Scientist: The target is a DUF1257 domain-containing protein from an Armatimonadota bacterium: MSRYVMVKTQLRDLRLLRETLQGMGCSVQEGAAVRLMAGERRADLVAQTPAGSVGFVQAGEDVRAVGMEELLRREAFRRFLEQVTQQYARRQVMAEAERAGYRLVEETVEADNTIRLVVRRW

The starting nanobody, numbered sequentially along the chain: QVQLVESGGGLVQAGGSLRLSCAASGSVTSNDIYGWYRQAPGKQRELVAAIMNPKFRIYADSVKGRFTLSRDNAKNTVYLQMNSLKPEDTAVYYCNVLSGTNYWGQGTQVTVSS

Computed backbone of the complex, before any changes:
């Protein structure tokens, strides 16, 4: 019976992920171990989240979430990963926009949880 | 490797509407960032709108309320609905996908006459 799983994510950049997790208020450690029932496994990032301790590993072009199967199967984790993915995307797009001279003018969260941003160039 | 094909440009009178399409193929995912940029002669290319899953949209202030970006994930296609067009919207519109790096289409001309 395996208690360690790797879940594919849509995240690609560990540095941007670390910044995203920190911006969401998570404690993040680099090059740390994820605690399992039978010891530890290494991860590139370990975050302490409301859903529990979660690791992240760069696997080729993609980042994978890793940890105990019971934790990563929970609805709370699925919702957490959706929030991380959305904030990661926001951070990625805003970083590109700011480098091109744009600034944020308006941010709205719609009833279906869509984040709508409006930007303007100086 | 990513390939982008834009369509839907053309000539339209001010106040009119156009719908641009961009079909993406190759190494793309539903969570890559899809967008539209435009470039008028003698000006810098500028962001028009971008979309990513699950539920994130960004618009330039100059097109807010007039343009709507949508996506058909099954077809890897994004659409830009452009309403209430103005002469200042005249430009070459480029589709863009950010998937590790930026990929660009060849562009489609939109011309808005007064």
């Amino acid at each position: 019976m395996s208690r360690y799983v790797m879940v594919k994510t849509q995240l690609r950049d560990l540095r941007l992920l670390r910044e995203t997790l920190q911006g969401m208020g998570c404690s993040v450690q680099e090059g740390a171990a994820v605690r399992l029932m039978a010891g530890e496994r290494r991860a590139d990032l370990v975050a302490q989240t409301p859903a529990g301790s979660v690791g992240f590993v760069q696997a080729g072009e993609d980042v994978r979430a890793v940890g105990m199967e019971e934790l990563l199967r929970r609805e709370a984790f699925r919702r957490f990963l959706e929030q991380v993915t959305q904030q990661y995307a926001r951070r990625q797009v805003m970083a590109e926009a700011e480098r091109a001279g744009y600034r944020l003018v308006e941010e709205t969260v719609e009833a279906d949880n869509t984040i709508r941003l409006v930007v303007r160039r100086w | 490797q990513v390939q982008l094909v834009e369509s839907g440009g053309g000539l339209v009178q001010a106040g009119g509407s156009l719908r641009l399409s961009c079909a993406a193929s190759g190494s793309v995912t539903s969570n890559d960032i899809y967008g539209w940029y435009r470039q008028a002669p003698g000006k810098q290319r500028e962001l028009v709108a971008a979309i990513m899953n699950p539920k994130f949209r960004i618009y330039a202030d100059s097109v807010k309320g007039r343009f709507t970006l949508s996506r058909d994930n099954a077809k890897n296609t994004v659409y830009l609905q452009m309403n209430s067009l103005k002469p200042e919207d005249t430009a070459v519109y480029y589709c863009n996908v950010l998937s590790g790096t930026n990929y660009w289409g060849q562009g489609t001309q939109v011309t808005v006459s007064s």

All structures and binding effects here are computed, not measured.

Scientist: The first step changes binder Phe56 to Leu and Ile58 to His, in CDR2. Phe56 contacts target Arg90, Val93, Ile115 and Leu117, and Ile58 contacts Val93, Leu117 and Val119. Is that a predicted gain or loss?

Colleague: Seemingly a large loss, with no reliable placement of the binder. Shrinking one side chain and making the other polar probably suits this hydrophobic patch poorly. The starting design remains the parent.

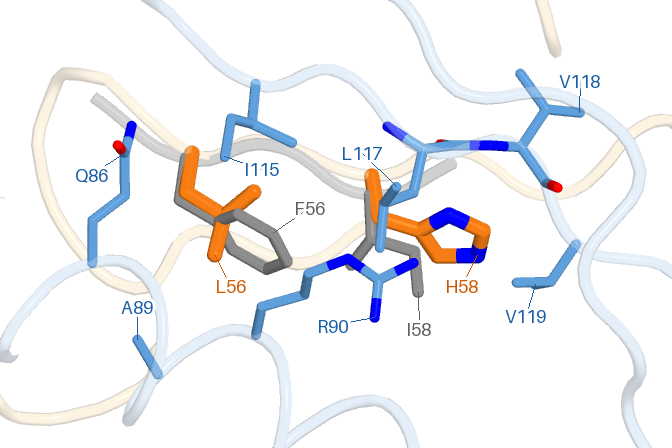
Phe56 to Leu and Ile58 to His, overlaid on the parent's pose near target Arg90, Ile115, Leu117 and Val119, with old side chains gray, new ones orange and target residues blue. Only one of the repeated predictions is pictured each time, with dashes for its possible hydrogen bonds; a bond that most other predictions lack is treated as absent in the text.

Scientist: In CDR3, binder Leu98 grazes target Gln92 and Glu96, and Ser99 grazes Arg12. For Leu98 to Ile with Ser99 to Asp, is the prediction better, worse or a tie?

Colleague: A tie, so the parent stays. Neither new residue keeps a consistent contact, and the old ones probably contribute little.

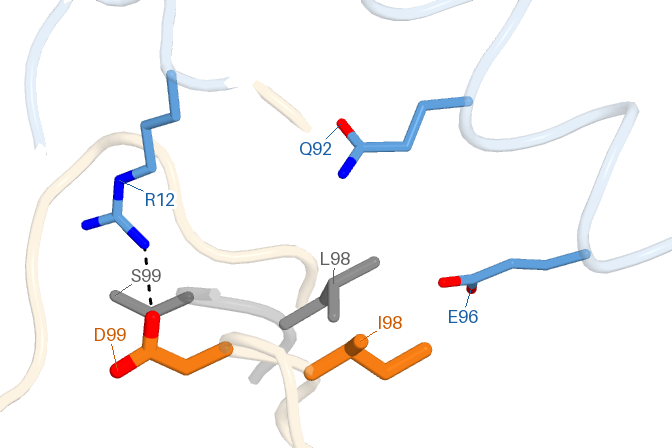
Leu98 to Ile and Ser99 to Asp, with target Arg12, Gln92 and Glu96.

Scientist: Binder Ile33, in CDR1, rests against target Gln92 and Val93, and Ile58 against Val93, Leu117 and Val119. Does Ile33 to Thr with Ile58 to Phe lose predicted affinity?

Colleague: Yes, so both are dropped. The pose becomes uncertain. Threonine offers less nonpolar surface and phenylalanine may be too bulky, but their effects can't be separated.

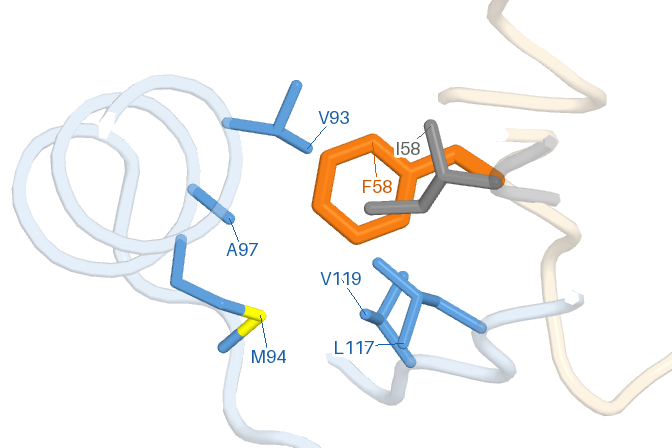
Ile58 to Phe, with target Val93, Leu117 and Val119.

Scientist: Binder Met52, in CDR2, touches target Ala89 and Val93. How would you classify Met52 to Phe with Ile58 to Asp, again at the Val93, Leu117 and Val119 patch?

Colleague: Predicted binding is greatly decreased, and the parent stands. No dependable pose emerges. Burying a carboxylate among hydrocarbons is likely costly, and the ring may crowd the target's helix.

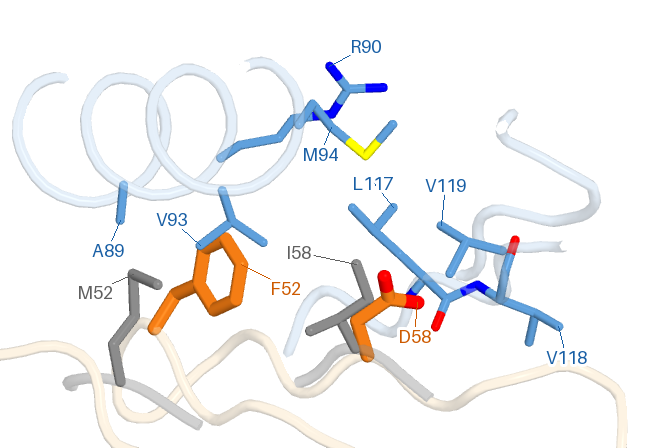
Met52 to Phe and Ile58 to Asp, overlaid on the parent's pose near target Ala89, Val93, Leu117 and Val119.

Scientist: Is binder Met52 to Val alone, facing that same target Ala89 and Val93, a stronger binder?

Colleague: Yes, it's predicted to be stronger and becomes the parent. Valine keeps those contacts, perhaps fitting the helix with less flexibility to give up.

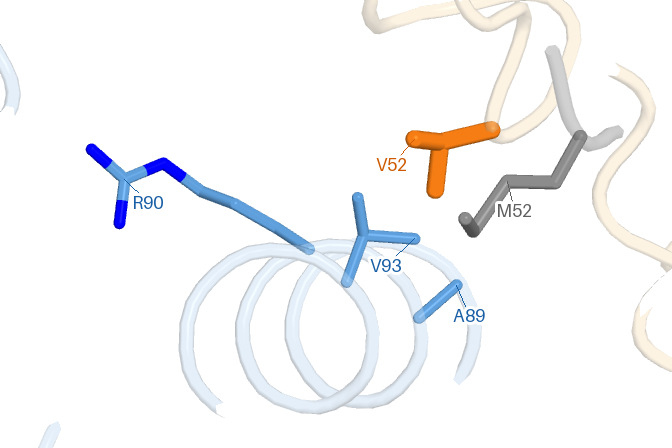
Met52 to Val, with target Ala89, Arg90 and Val93.

Scientist: In CDR2, binder Lys55 lies against target Gln86 and Ile115. Its backbone hydrogen-bonds to Ile115's, and binder Arg57's to those of Ile115 and Leu117. Is Lys55 to Ser with Arg57 to Leu a gain or a loss?

Colleague: A predicted loss, so neither is kept. The backbone bonds survive and serine hydrogen-bonds to Gln86, but lysine's packing disappears. That may matter, as may losing the arginine.

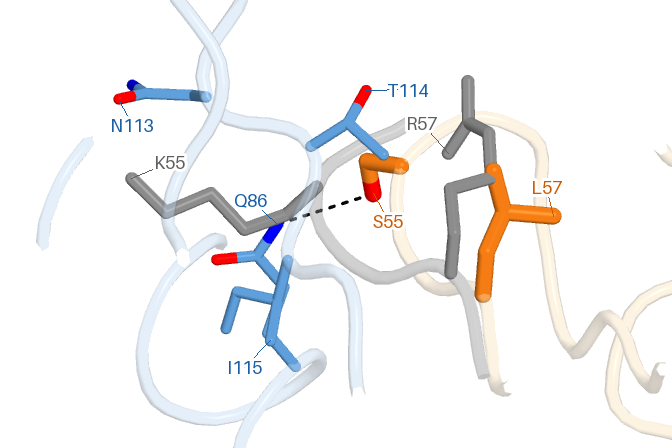
Lys55 to Ser and Arg57 to Leu, with target Gln86, Thr114 and Ile115.

Scientist: Take binder Lys55 to Asn, beside target Gln86 and Ile115, and Ile58 to Tyr, beside Val93, Leu117 and Val119. Better, worse or a tie?

Colleague: Far worse in the prediction, leaving the parent in place. The binder finds no convincing position. Asparagine lacks lysine's reach, and tyrosine may overfill the patch.

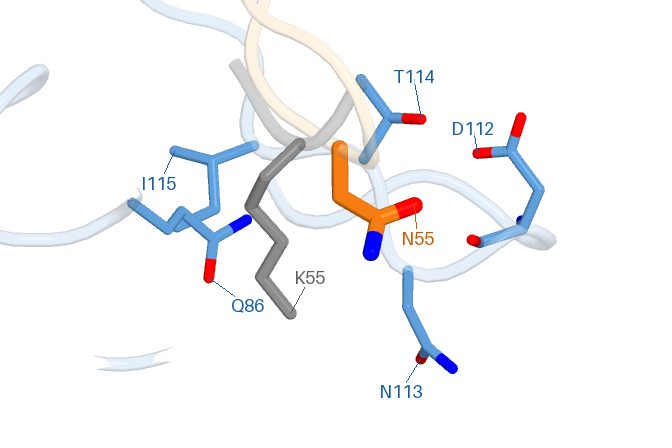
Lys55 to Asn, with target Gln86, Asn113 and Ile115.

Scientist: Now binder Lys55 to Gly, at the same target Gln86 and Ile115, with Gly100 to Phe in CDR3, where glycine skims Arg12. Is affinity lost?

Colleague: Yes, the predicted loss is large, and both are discarded. Gly55 keeps only the backbone bonding to Ile115, and Phe100 finds no lasting partner. Lost packing and a looser loop could explain it, though the phenylalanine may contribute.

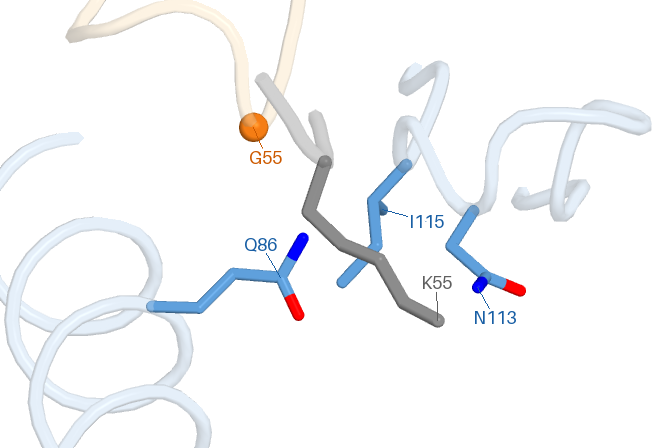
Lys55 to Gly, with target Gln86, Asn113 and Ile115.

Scientist: Binder Val52 touches target Ala89 and Val93, and Phe56 now touches Gln86, Arg90 and Ile115. How do you classify Val52 to Met with Phe56 to Tyr?

Colleague: Modelled binding is sharply decreased, so the parent stays. Tyrosine keeps the same neighbors and methionine adds Gln92, which doesn't explain the drop. Restoring methionine undoes an earlier gain, and the size of the loss suggests the hydroxyl is also unwelcome.

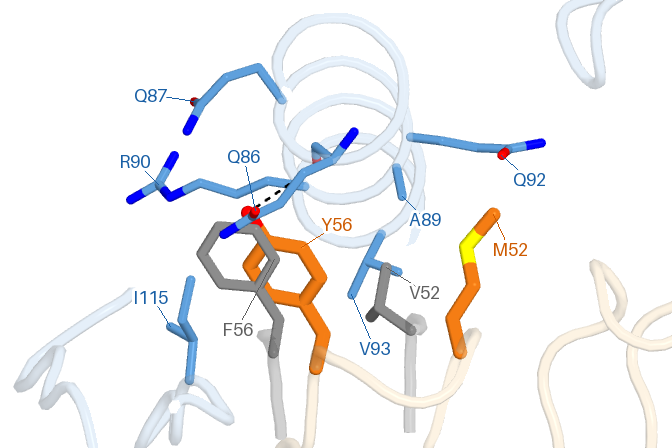
Phe56 to Tyr and Val52 to Met, with target Gln86, Ala89, Arg90, Val93 and Ile115.

Scientist: Binder Pro54, in CDR2, brushes target Thr114, while Ile58 meets Val93, Leu117 and Val119. Does Pro54 to Asp with Ile58 to Leu bind more strongly?

Colleague: Yes, by prediction, and both enter the parent. Asp54 stays marginal, Leu58 keeps the same partners, and binder Asp32 gains a salt bridge to target Arg12. Leucine's branching may fit better, but either substitution could be responsible.

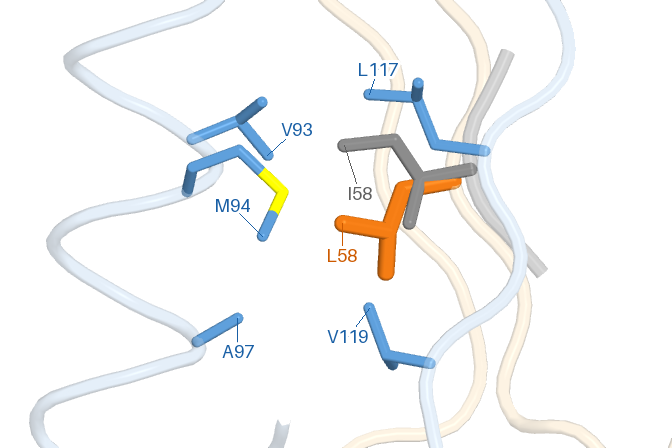
Ile58 to Leu, with target Val93, Leu117 and Val119.

Scientist: Binder Leu98 just reaches target Glu96, and Ser99 now hydrogen-bonds to Arg12. Is Leu98 to Tyr with Ser99 to Arg a gain or a loss?

Colleague: Seemingly a wash in the predictions, so neither is adopted. Tyrosine remains peripheral. The new arginine forms a salt bridge with target Glu61 but sits against the positive Arg12, so attraction and repulsion may cancel.

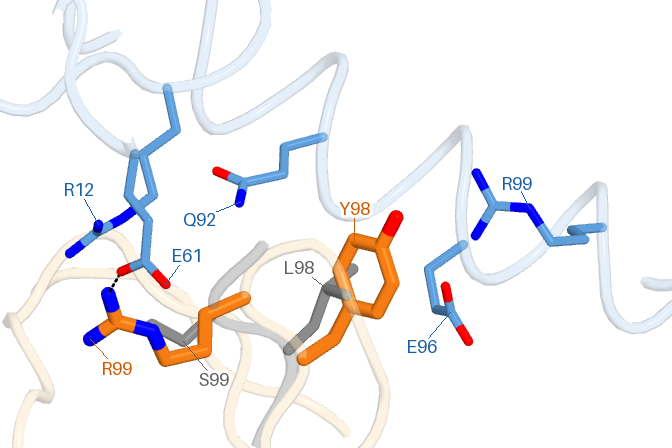
Ser99 to Arg and Leu98 to Tyr, with target Arg12, Glu61 and Glu96.

Scientist: Binder Gly100 hardly reaches target Arg12. How would you tag Gly100 to Asp?

Colleague: A computed tie, and glycine stays. Aspartate seems too peripheral to form a salt bridge with Arg12. Hydrogen bonds from binder Asn31 to target Gln10's backbone and from Ser99 to Arg12 vanish without evident net cost.

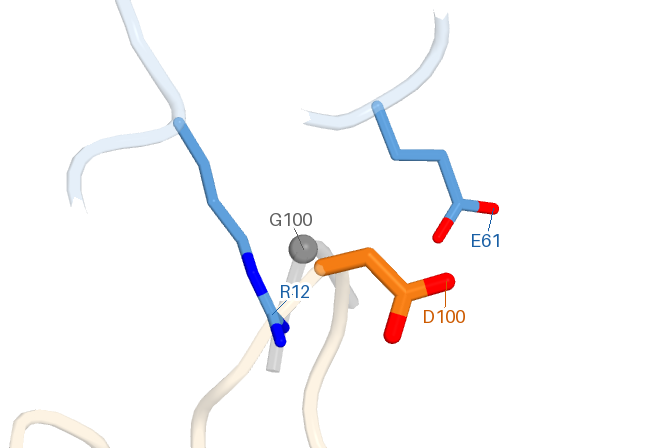
Gly100 to Asp, with target Arg12 and Glu61.

Scientist: In CDR1, binder Ser30 grazes target Gln10, and Ile33 contacts Gln92 and Val93. Does Ser30 to Glu with Ile33 to Leu lose affinity?

Colleague: No, it gains predicted affinity and becomes the parent. Leu33 additionally reaches Glu96, while Glu30 stays at the margin. Binder Thr29 now hydrogen-bonds to Gln10, and Asn31 switches from Gln10's backbone to its side chain. The loop may sit better, though neither substitution can be credited alone.

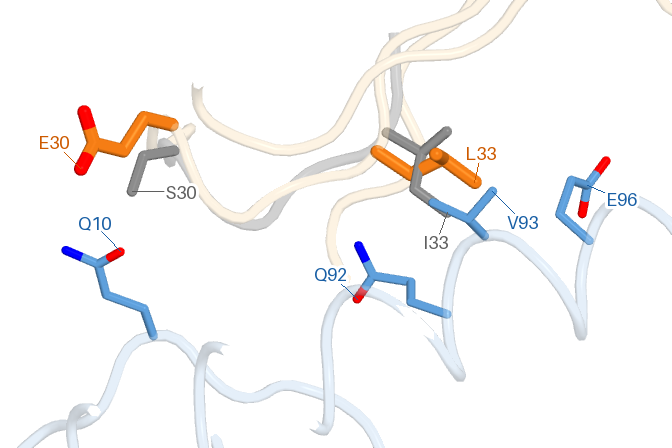
Ile33 to Leu and Ser30 to Glu, with target Gln10, Gln92, Val93 and Glu96.

Scientist: Also in CDR1, binder Ser27 skims target Arg12, while Asn31 hydrogen-bonds to Gln10 and leans on it and Thr85. Classify Ser27 to Val with Asn31 to Asp.

Colleague: Predicted binding is decreased, so the parent holds. Val27 has no stable contact, and Asp31 keeps Gln10 but loses Thr85. A neutral amide may suit these uncharged neighbors better, although valine could also disturb the loop.

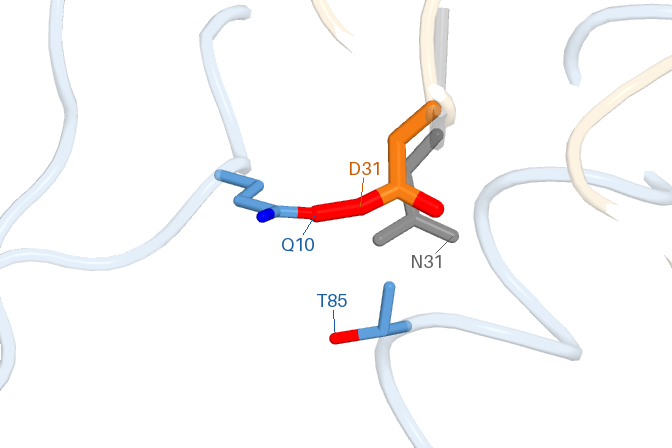
Asn31 to Asp, with target Gln10 and Thr85.

Scientist: In CDR3, binder Ser99 hydrogen-bonds to target Arg12, and Thr101 brushes Glu61. Is Ser99 to Gln with Thr101 to Asn stronger?

Colleague: No, it's expected to bind about as well, and isn't kept. Glutamine trades the hydrogen bond for packing against Arg12, asparagine remains marginal, and binder Thr29 loses its bond to Gln10. This edge seems tolerant.

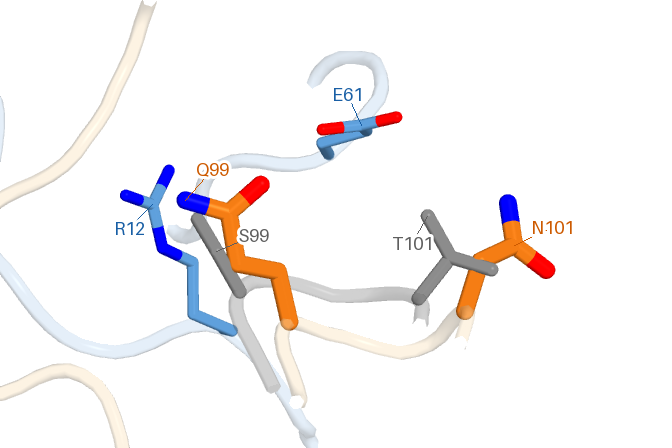
Ser99 to Gln and Thr101 to Asn, with target Arg12 and Glu61.

Scientist: Binder Asn102, in CDR3, has no consistent target contact. Is Asn102 to Glu a gain or a loss?

Colleague: Seemingly neither in the predictions, so asparagine stays. Glutamate makes a salt bridge with target Arg99 but approaches the negative Glu96, which may offset it.

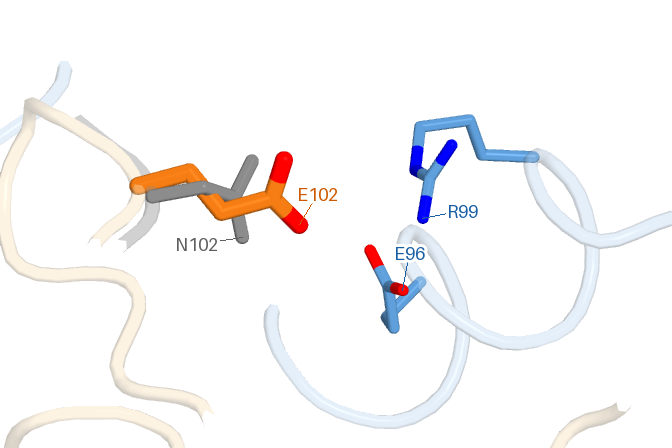
Asn102 to Glu, with target Glu96 and Arg99.

Scientist: Which design is best overall?

Colleague: The one carrying Ser30 to Glu, Ile33 to Leu, Met52 to Val, Pro54 to Asp and Ile58 to Leu. It's predicted to bind far better than the start, with moderate confidence in its interface.

Its sequence is: QVQLVESGGGLVQAGGSLRLSCAASGSVTENDLYGWYRQAPGKQRELVAAIVNDKFRLYADSVKGRFTLSRDNAKNTVYLQMNSLKPEDTAVYYCNVLSGTNYWGQGTQVTVSS

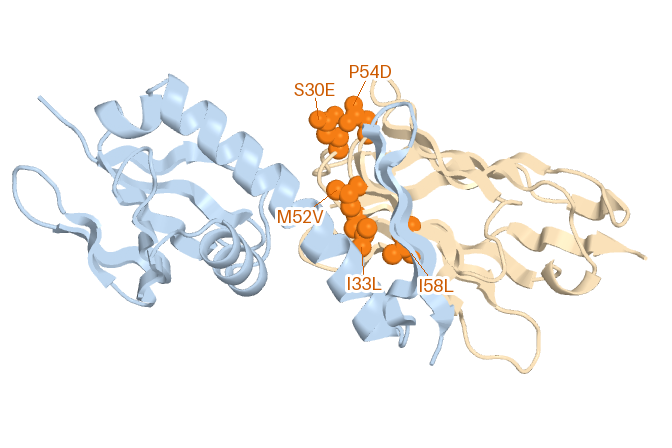
The final complex, with the target pale blue, the binder pale orange and side chains that differ from the start as orange spheres.

Scientist: What does this target want from a binder?

Colleague: The predictions favor backbone pairing between binder Lys55, Arg57, Tyr59 and Asp61 and the target strand from Ile115 to Val119. Beside it, they favor aliphatic side chains around target Val93: leucine at binder positions 33 and 58, and compact valine at 52. They also favor keeping Phe56, the long Lys55, and neutral Asn31 facing target Gln10.

The binder's framework contributes in the model too, though it was never varied. Leu47 meets target Tyr102, while Asp61 and Lys64 form salt bridges with target Arg120 and Glu106.

The predictions argue against rings or charge at binder position 58, shortening Lys55 and replacing Phe56, though all of that evidence comes from paired substitutions. New salt bridges from CDR3 bring no predicted gain when a like charge sits next door.